# Antibody substitutions at the surface of a UPF0033 domain

The binder, an antibody Fv, covered a β-sheet surface and part of an adjacent helix on a UPF0033 domain-containing protein from Candidatus Marsarchaeota. Every structure was predicted, and every binding outcome was computed from the modeled interface rather than measured.

Target sequence: MDFGYQLKLERILDVTGKFCPEPVLRVMQAMESLKKGDLLVVLADDPAAERDLVEWAKRKNYKVVSLEKTGRTIKVVIEKAQ

Starting heavy and light chains: VH: QVQLQESGAELVRPGASVKLSCKASGYISTLYSTNWVKQRPGQGLEWIGNIDTVIGTINYNQKFKDKATLTVDKSSNTAYIQLSSPTSEDSAVYYCTRKEFYLVYWGQGTTLTVSA VL: DIQLTQSPALMSASPGEKVTMTCSASSSVYGIYWYQQKPRSSPKPWIYLTSNLASGVPARFSGSGSGTSYSLTISSMEAEDAATYYCQQFYSTPYTFGGGTKLELK

Backbone model:
Amino acid sequence: MDFGYQLKLERILDVTGKFCPEPVLRVMQAMESLKKGDLLVVLADDPAAERDLVEWAKRKNYKVVSLEKTGRTIKVVIEKAQ
Amino acid sequence: QVQLQESGAELVRPGASVKLSCKASGYISTLYSTNWVKQRPGQGLEWIGNIDTVIGTINYNQKFKDKATLTVDKSSNTAYIQLSSPTSEDSAVYYCTRKEFYLVYWGQGTTLTVSA
Amino acid sequence: DIQLTQSPALMSASPGEKVTMTCSASSSVYGIYWYQQKPRSSPKPWIYLTSNLASGVPARFSGSGSGTSYSLTISSMEAEDAATYYCQQFYSTPYTFGGGTKLELK
Repeated sequence: MDFGYQLKLERILDVTGKFCPEPVLRVMQAMESLKKGDLLVVLADDPAAERDLVEWAKRKNYKVVSLEKTGRTIKVVIEKAQ
Repeated sequence: QVQLQESGAELVRPGASVKLSCKASGYISTLYSTNWVKQRPGQGLEWIGNIDTVIGTINYNQKFKDKATLTVDKSSNTAYIQLSSPTSEDSAVYYCTRKEFYLVYWGQGTTLTVSA
Repeated sequence: DIQLTQSPALMSASPGEKVTMTCSASSSVYGIYWYQQKPRSSPKPWIYLTSNLASGVPARFSGSGSGTSYSLTISSMEAEDAATYYCQQFYSTPYTFGGGTKLELK
């Protein structure tokens, strides 16, 4: 996918301070308003969030296009692939 | 396509603080990080630190925490690295990089020479 | 800090040979980035997130791996592939690089 030639909707969802199951539930709600190809940037700091978000995205056939950690905070970029 | 234009080569005396710049154009996501990388002649790459505009943090490699200060001017899309009290160990090429999602763009590098 | 160890540090290959180099992490990472650097030039993005070729990278290049073990493969060496290759992780700060593998044309 070529990010340099087409505008994509980018949305930040900050779920830091939230604990399982809320981060995934909030991501599910945010995805309902997005279109195929849109990116959701998720900030979370629940220790379980990395595993839960990656597993959830896989089950939905979405793409985790980036996952980075800074201290306790993770930044996960998920593409709505379908 | 993203282009990163770094400032020109610098020759400085030991102890004379120096500030290098990196201007981004041709982008654009507003969701990015700007990283700085050091490479001494004939040697590998060292990550100095970054500014992550999504999280809103400045992160340093501990090795460079007392040497480098990173800033960004969002209105001009220019990132800066300031090096305090330079010594010959700071003579190197300094690269800026910009990461947008999984894509990483590199500047051409700025050569810093600290005279003896 | 996550240490990346590249092996071998130096290798050579004749045109047409298959080349494989490795990047090992001291703990699990979420993918590895690869860069090609030639003398007097900046590093160039080569492979993003383990296996995604950067724009303009020849199809003879591939990347693979997971967890702590990653590799870059050239299916058939060409003269222009002689360069130093670096890996980098963006999973946890500091975003460390490997020490590099210098690939020479034999």

Residues are numbered sequentially along each chain, not by an antibody convention. Each design was compared with the parent sequence, meaning the best one up to that point.

## Heavy S29F and L103V, light Y91R

Heavy Ser29 hydrogen-bonded to target Glu10, and heavy Leu103 contacted target Phe3. Light Tyr91 lay against target Glu50, Leu67 and Lys69, hydrogen-bonding to Glu50 and, backbone to backbone, to Lys69. The mutant was classified as strongly affinity-reducing in the prediction. No reliable pose emerged, so the damage could not be traced to one substitution.

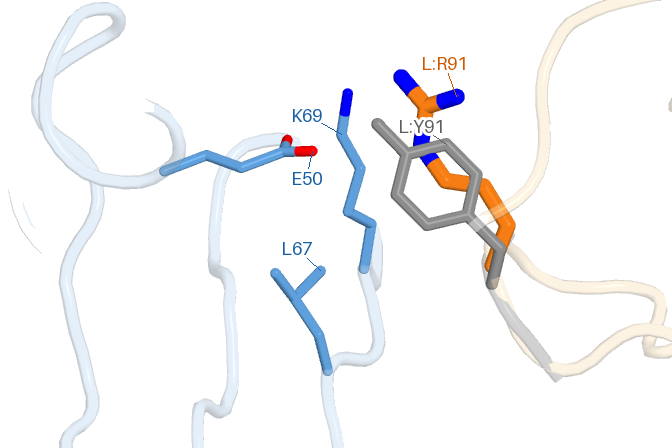
Light Y91R overlaid on the parent pose near target Glu50, Leu67 and Lys69, with the old side chain gray, the new one orange and target residues blue. Each close-up shows one of several predicted models, with close polar atoms joined by dashes; the discussion ignores those that don't recur across predictions.

## Heavy T30A

Heavy Thr30, in CDR-H1, only grazed target Glu10. Versus the parent sequence, T30A was predicted to be an about equally good binder. Alanine made no stable contact, and heavy Leu103 left target Phe3, suggesting that neither interaction mattered much.

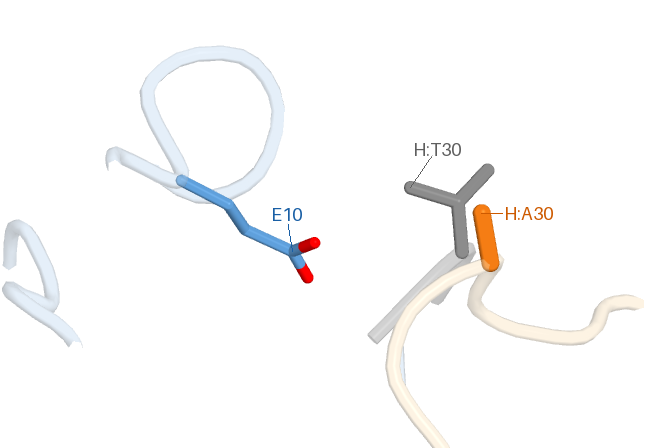
Heavy T30A with target Glu10.

## Heavy F101L

Heavy Phe101, in CDR-H3, rested against target Glu10, Leu39, Val41 and Val77. When F101L was introduced, the modeled complex was essentially no different in strength. Leucine kept Glu10 and Leu39 but lost the valines, so filling this patch with a large ring seemed unnecessary.

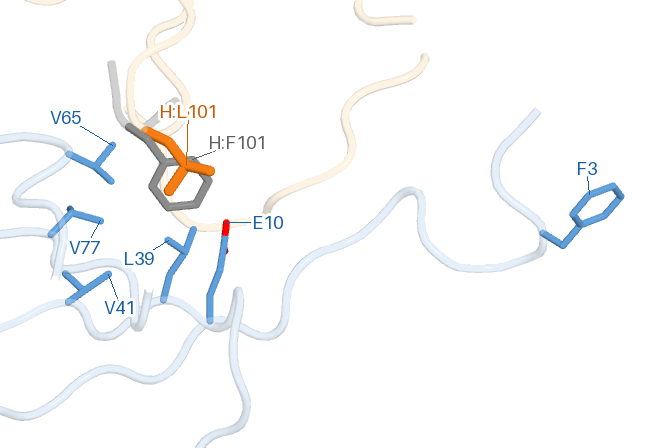
Heavy F101L with target Phe3, Glu10, Leu39, Val41, Val65 and Val77.

## Heavy N59E and Y102I, light Y91V

Heavy Asn59 brushed target Thr70, heavy Tyr102 contacted target Phe3 and Val65, and light Tyr91 engaged target Glu50, Leu67 and Lys69. Modeled together, the substitutions appeared to impair binding.

Heavy Glu59 and Thr57 now met Thr70, and heavy Ile102 lay against target Tyr5 and Val65. Light Val91 kept only the backbone bond to Lys69. Light Tyr30 gained a hydrogen bond to Glu50, while heavy Lys99 lost its bond to target Ser66. Removing the Tyr91 ring was a plausible cause, but was not tested alone.

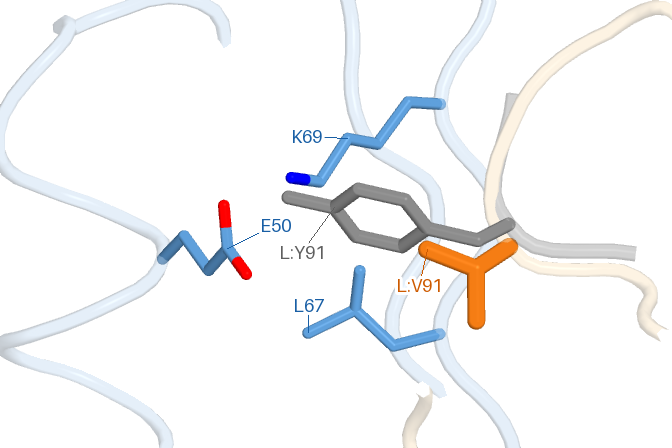
Light Y91V with target Glu50, Leu67 and Lys69.

## Heavy N59S

Heavy Asn59, in CDR-H2, made marginal contact with target Thr70. In the presence of N59S, predicted binding appeared unaffected. Serine was equally peripheral, which probably explained the tolerance. Elsewhere, heavy Ile28 reached target Tyr5 and heavy Leu103 left target Phe3.

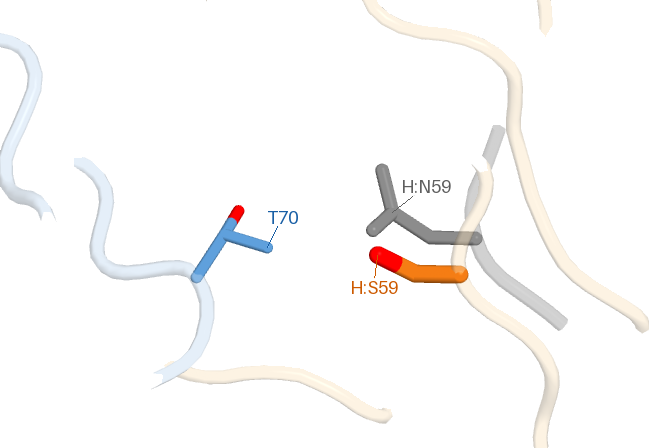
Heavy N59S with target Thr70.

## Heavy I55V

Heavy Ile55, in CDR-H2, leaned against target Lys75. In this model, I55V left the binder no better or worse at binding. Valine preserved the contact, so the shorter branched side chain apparently sufficed.

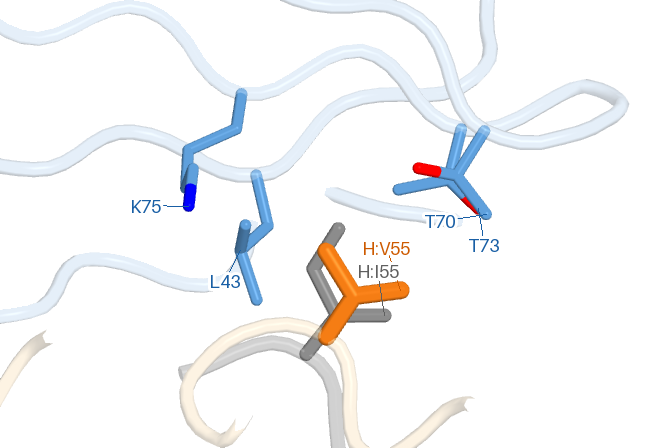
Heavy I55V with target Leu43, Thr70, Thr73 and Lys75.

## Heavy S29T

Heavy Ser29, in CDR-H1, formed a hydrogen bond with target Glu10. The S29T mutant was predicted to be affinity-neutral. Threonine, which also carries a hydroxyl, kept the bond, and its extra methyl group seemed to be accommodated.

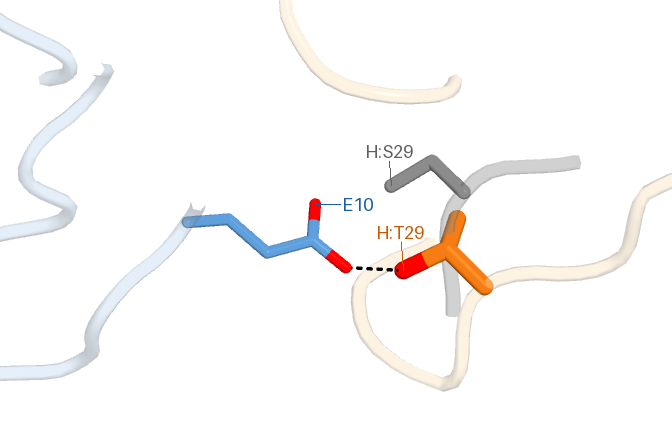
Heavy S29T with target Glu10.

## Heavy D52N

Heavy Asp52, in CDR-H2, formed a salt bridge with target Lys75 while sitting near the like-charged target Glu68. Against the parent sequence, D52N was predicted to be a far weaker binder, and it could not be placed confidently on the target. Asparagine is similar in size but uncharged, so the salt bridge probably outweighed any repulsion from Glu68.

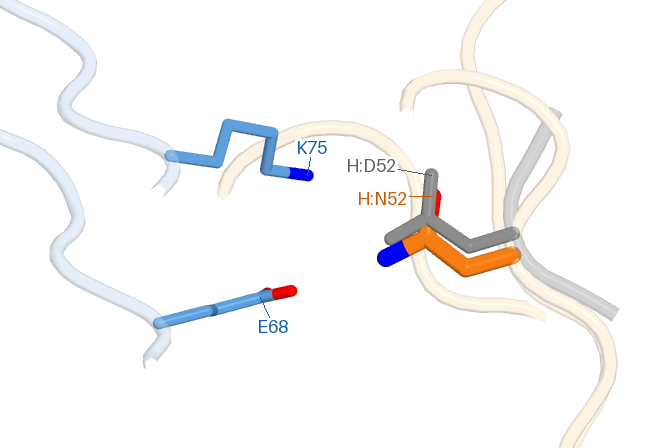
Heavy D52N with target Glu68 and Lys75.

## Heavy S29I, light Y30N and Y91W

Heavy Ser29 bonded to target Glu10, light Tyr30 covered target Val64 and Leu67, and light Tyr91 spanned target Glu50, Leu67 and Lys69. With these substitutions introduced, the predicted complex was much weaker and had no dependable pose. Each removed a hydroxyl and altered the shape of a contacting residue, and any could have been responsible.

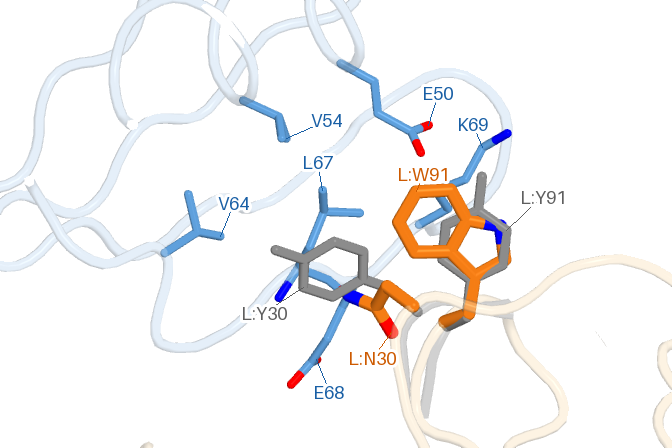
Light Y91W and Y30N overlaid on the parent pose near target Glu50, Val54, Val64, Leu67, Glu68 and Lys69.

## Heavy F101H

Heavy Phe101 lay between target Glu10 and the nonpolar Leu39, Val41 and Val77. F101H, as modeled, appeared to enhance binding and was carried into the parent sequence.

Histidine hydrogen-bonded to Glu10 while retaining Leu39 and Val77. Heavy Thr57 also reached target Thr70, and heavy Leu103 left target Phe3. The gain likely came from pairing with the carboxylate at the edge of a hydrophobic patch, which neither the phenylalanine nor the leucine side chain could do.

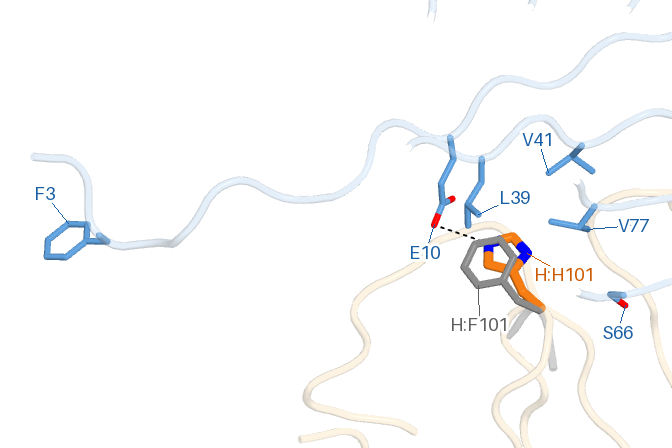
Heavy F101H with target Phe3, Glu10, Leu39, Val41, Ser66 and Val77.

## Heavy T30P and Y102S, light S92I

Heavy Thr30 skimmed target Glu10, heavy Tyr102 contacted target Val65, and light Ser92 just reached target Lys69. In the presence of these substitutions, predicted binding appeared enhanced, and all three entered the parent sequence.

Light Ile92 settled against Lys69, whereas heavy Pro30 and Ser102 only grazed Glu10 and Val65, respectively. Heavy His101 gained packing against Glu10 as heavy Leu31 lost it, and light Tyr95 lost a hydrogen bond to target Glu68. Isoleucine may have suited the lysine's aliphatic stem, and proline may have stiffened CDR-H1, but no contribution was isolated.

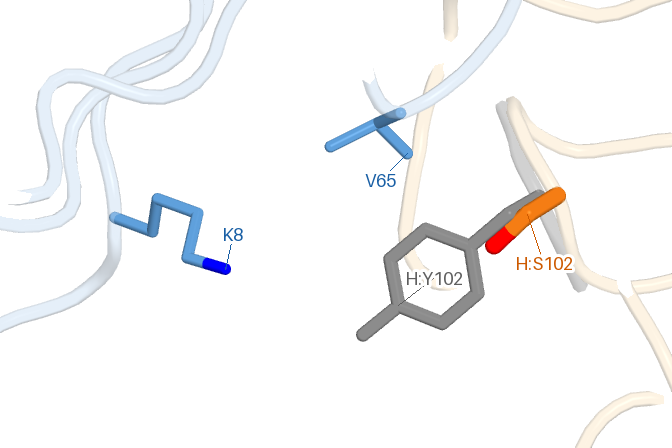
Heavy Y102S with target Lys8 and Val65.

## Light G31F

Light Gly31, in CDR-L1, had no consistent contact with the target. In this model, G31F left the binder better at binding, and it joined the parent sequence. Phenylalanine took over target Val64 from light Tyr30, which now lay against target Glu50 and hydrogen-bonded to it. Both the added nonpolar surface and the tyrosine's new partner probably helped.

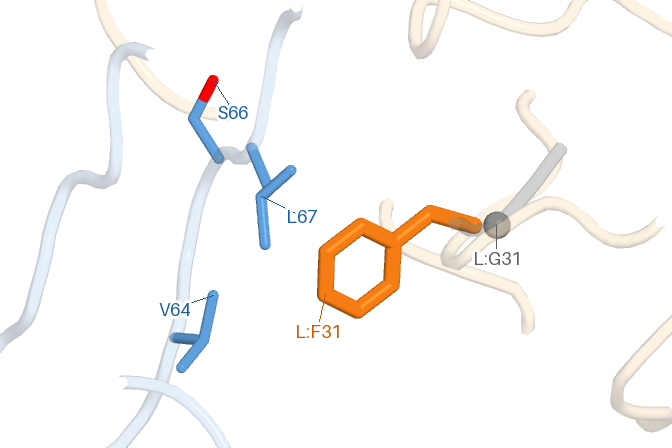
Light G31F with target Val64, Ser66 and Leu67.

## Heavy E100D, light F31D and Y91G

Heavy Glu100 had no stable target contact, light Phe31 covered target Val64, and light Tyr91 engaged target Glu50, Leu67 and Lys69. The prediction classed this mutant as strongly affinity-reducing.

Neither new aspartate held the target, and light Gly91 merely brushed Lys69. New hydrogen bonds from light Thr93 to the Lys69 backbone and from light Tyr95 to target Thr70 did not compensate. Loss of the aromatic rings was the likely cause, although their shares could not be separated.

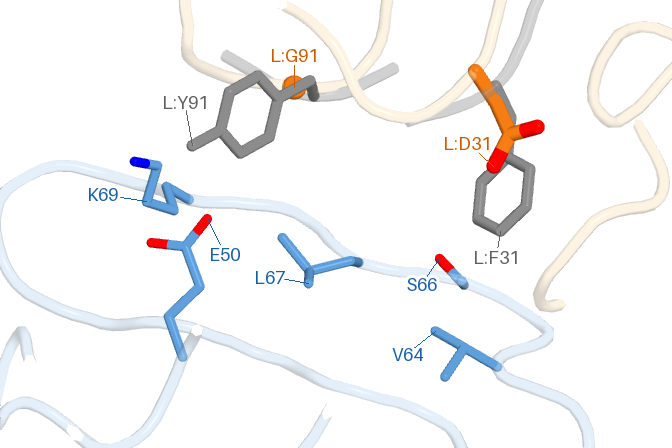
Light Y91G and F31D with target Glu50, Val64, Ser66, Leu67 and Lys69.

## Heavy L31F

Heavy Leu31, in CDR-H1, contacted target Glu10 and Ile12. Relative to the parent sequence, L31F was expected to bind about equally well. Phenylalanine kept those contacts and added target Val41, suggesting that the site had room for a ring but little need of one.

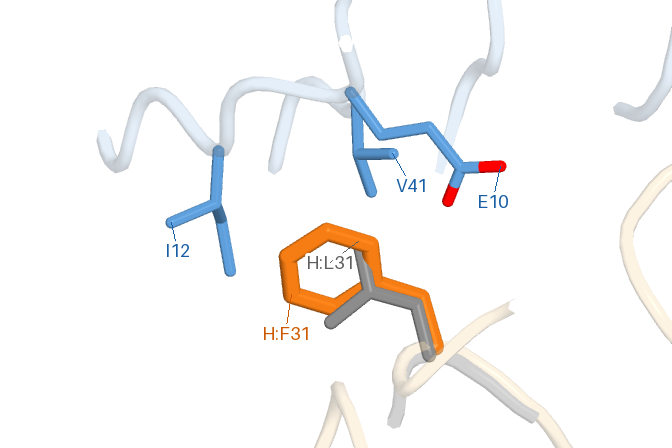
Heavy L31F with target Glu10, Ile12 and Val41.

## Heavy T34Y

Heavy Thr34, in CDR-H1, made no lasting target contact. When T34Y was introduced, the computed complex was about as tight as before. Heavy Leu31 reached target Val41, but the tyrosine itself stayed clear of the target, which probably explained its neutrality.

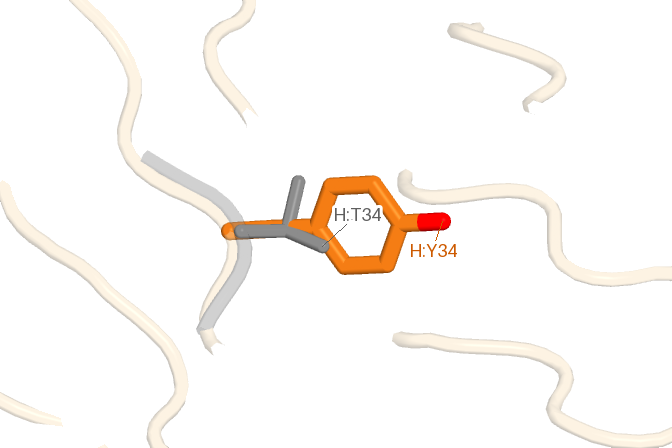
Heavy T34Y, with no target residue close enough to draw.

## Light N52Q, T93K and Y95R

Light Asn52 and Thr93 grazed target Lys63 and Lys69, respectively, while light Tyr95 lay against target Glu68 and hydrogen-bonded to it. The modeled combination appeared to leave binding unaffected.

Light Gln52 hydrogen-bonded to Lys63, and light Lys93 remained marginal. Light Arg95 formed a salt bridge with Glu68 and a hydrogen bond to the Lys69 backbone, and light Phe90 also met Glu68. The contacts did not explain the lack of gain, though polar pairs often barely repay the cost of shedding water.

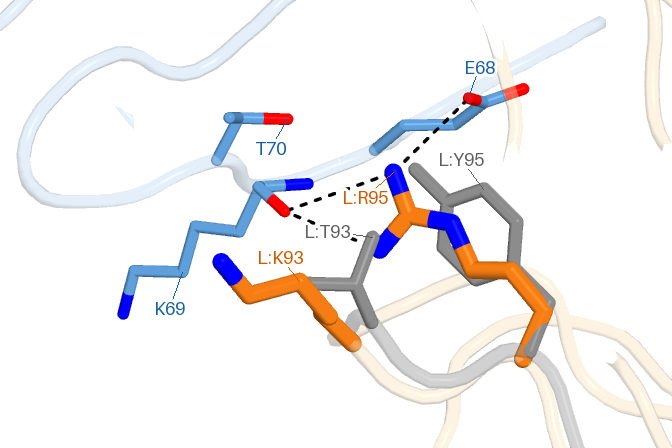
Light Y95R and T93K with target Glu68, Lys69 and Thr70.

## Light N52S

Light Asn52, in CDR-L2, was in faint contact with target Lys63. With N52S present, predicted binding appeared unchanged. Serine lost that contact, which had presumably contributed little.

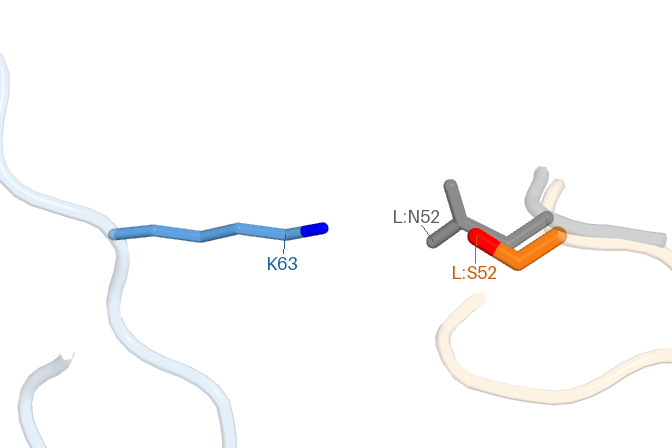
Light N52S with target Lys63.

## Overall best design and target preferences

The best design carried heavy T30P, F101H and Y102S with light G31F and S92I. It was predicted to bind far better than the starting antibody, through a confidently modeled interface.

Final sequence: VH: QVQLQESGAELVRPGASVKLSCKASGYISPLYSTNWVKQRPGQGLEWIGNIDTVIGTINYNQKFKDKATLTVDKSSNTAYIQLSSPTSEDSAVYYCTRKEHSLVYWGQGTTLTVSA VL: DIQLTQSPALMSASPGEKVTMTCSASSSVYFIYWYQQKPRSSPKPWIYLTSNLASGVPARFSGSGSGTSYSLTISSMEAEDAATYYCQQFYITPYTFGGGTKLELK

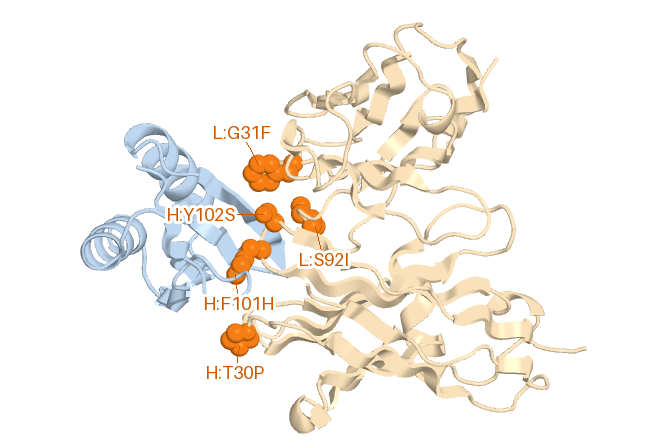
The final complex, with the target pale blue, the binder pale orange and side chains that differ from the start as orange spheres.

On the heavy chain, the predictions favored the negative charge of Asp52 opposite target Lys75, and a histidine at position 101 that could bond to target Glu10 while covering Leu39 and Val77. Position 29 accepted either small hydroxyl residue, and positions 31 and 55 accepted nonpolar side chains of differing size. Lys99 paired with target Ser66 and Glu68 in the final model but was never varied.

On the light chain, they favored an aromatic ring at position 31 over target Val64, with tyrosines at 30 and 91 bonding to target Glu50 and covering Leu67. Ile92 against target Lys69 belonged to a favorable combination.

The models argued against neutralizing heavy Asp52 and against replacing light Tyr91, since every design lacking that tyrosine fared worse, although always with other substitutions present. Extra contacts at the margins brought no predicted gain by themselves.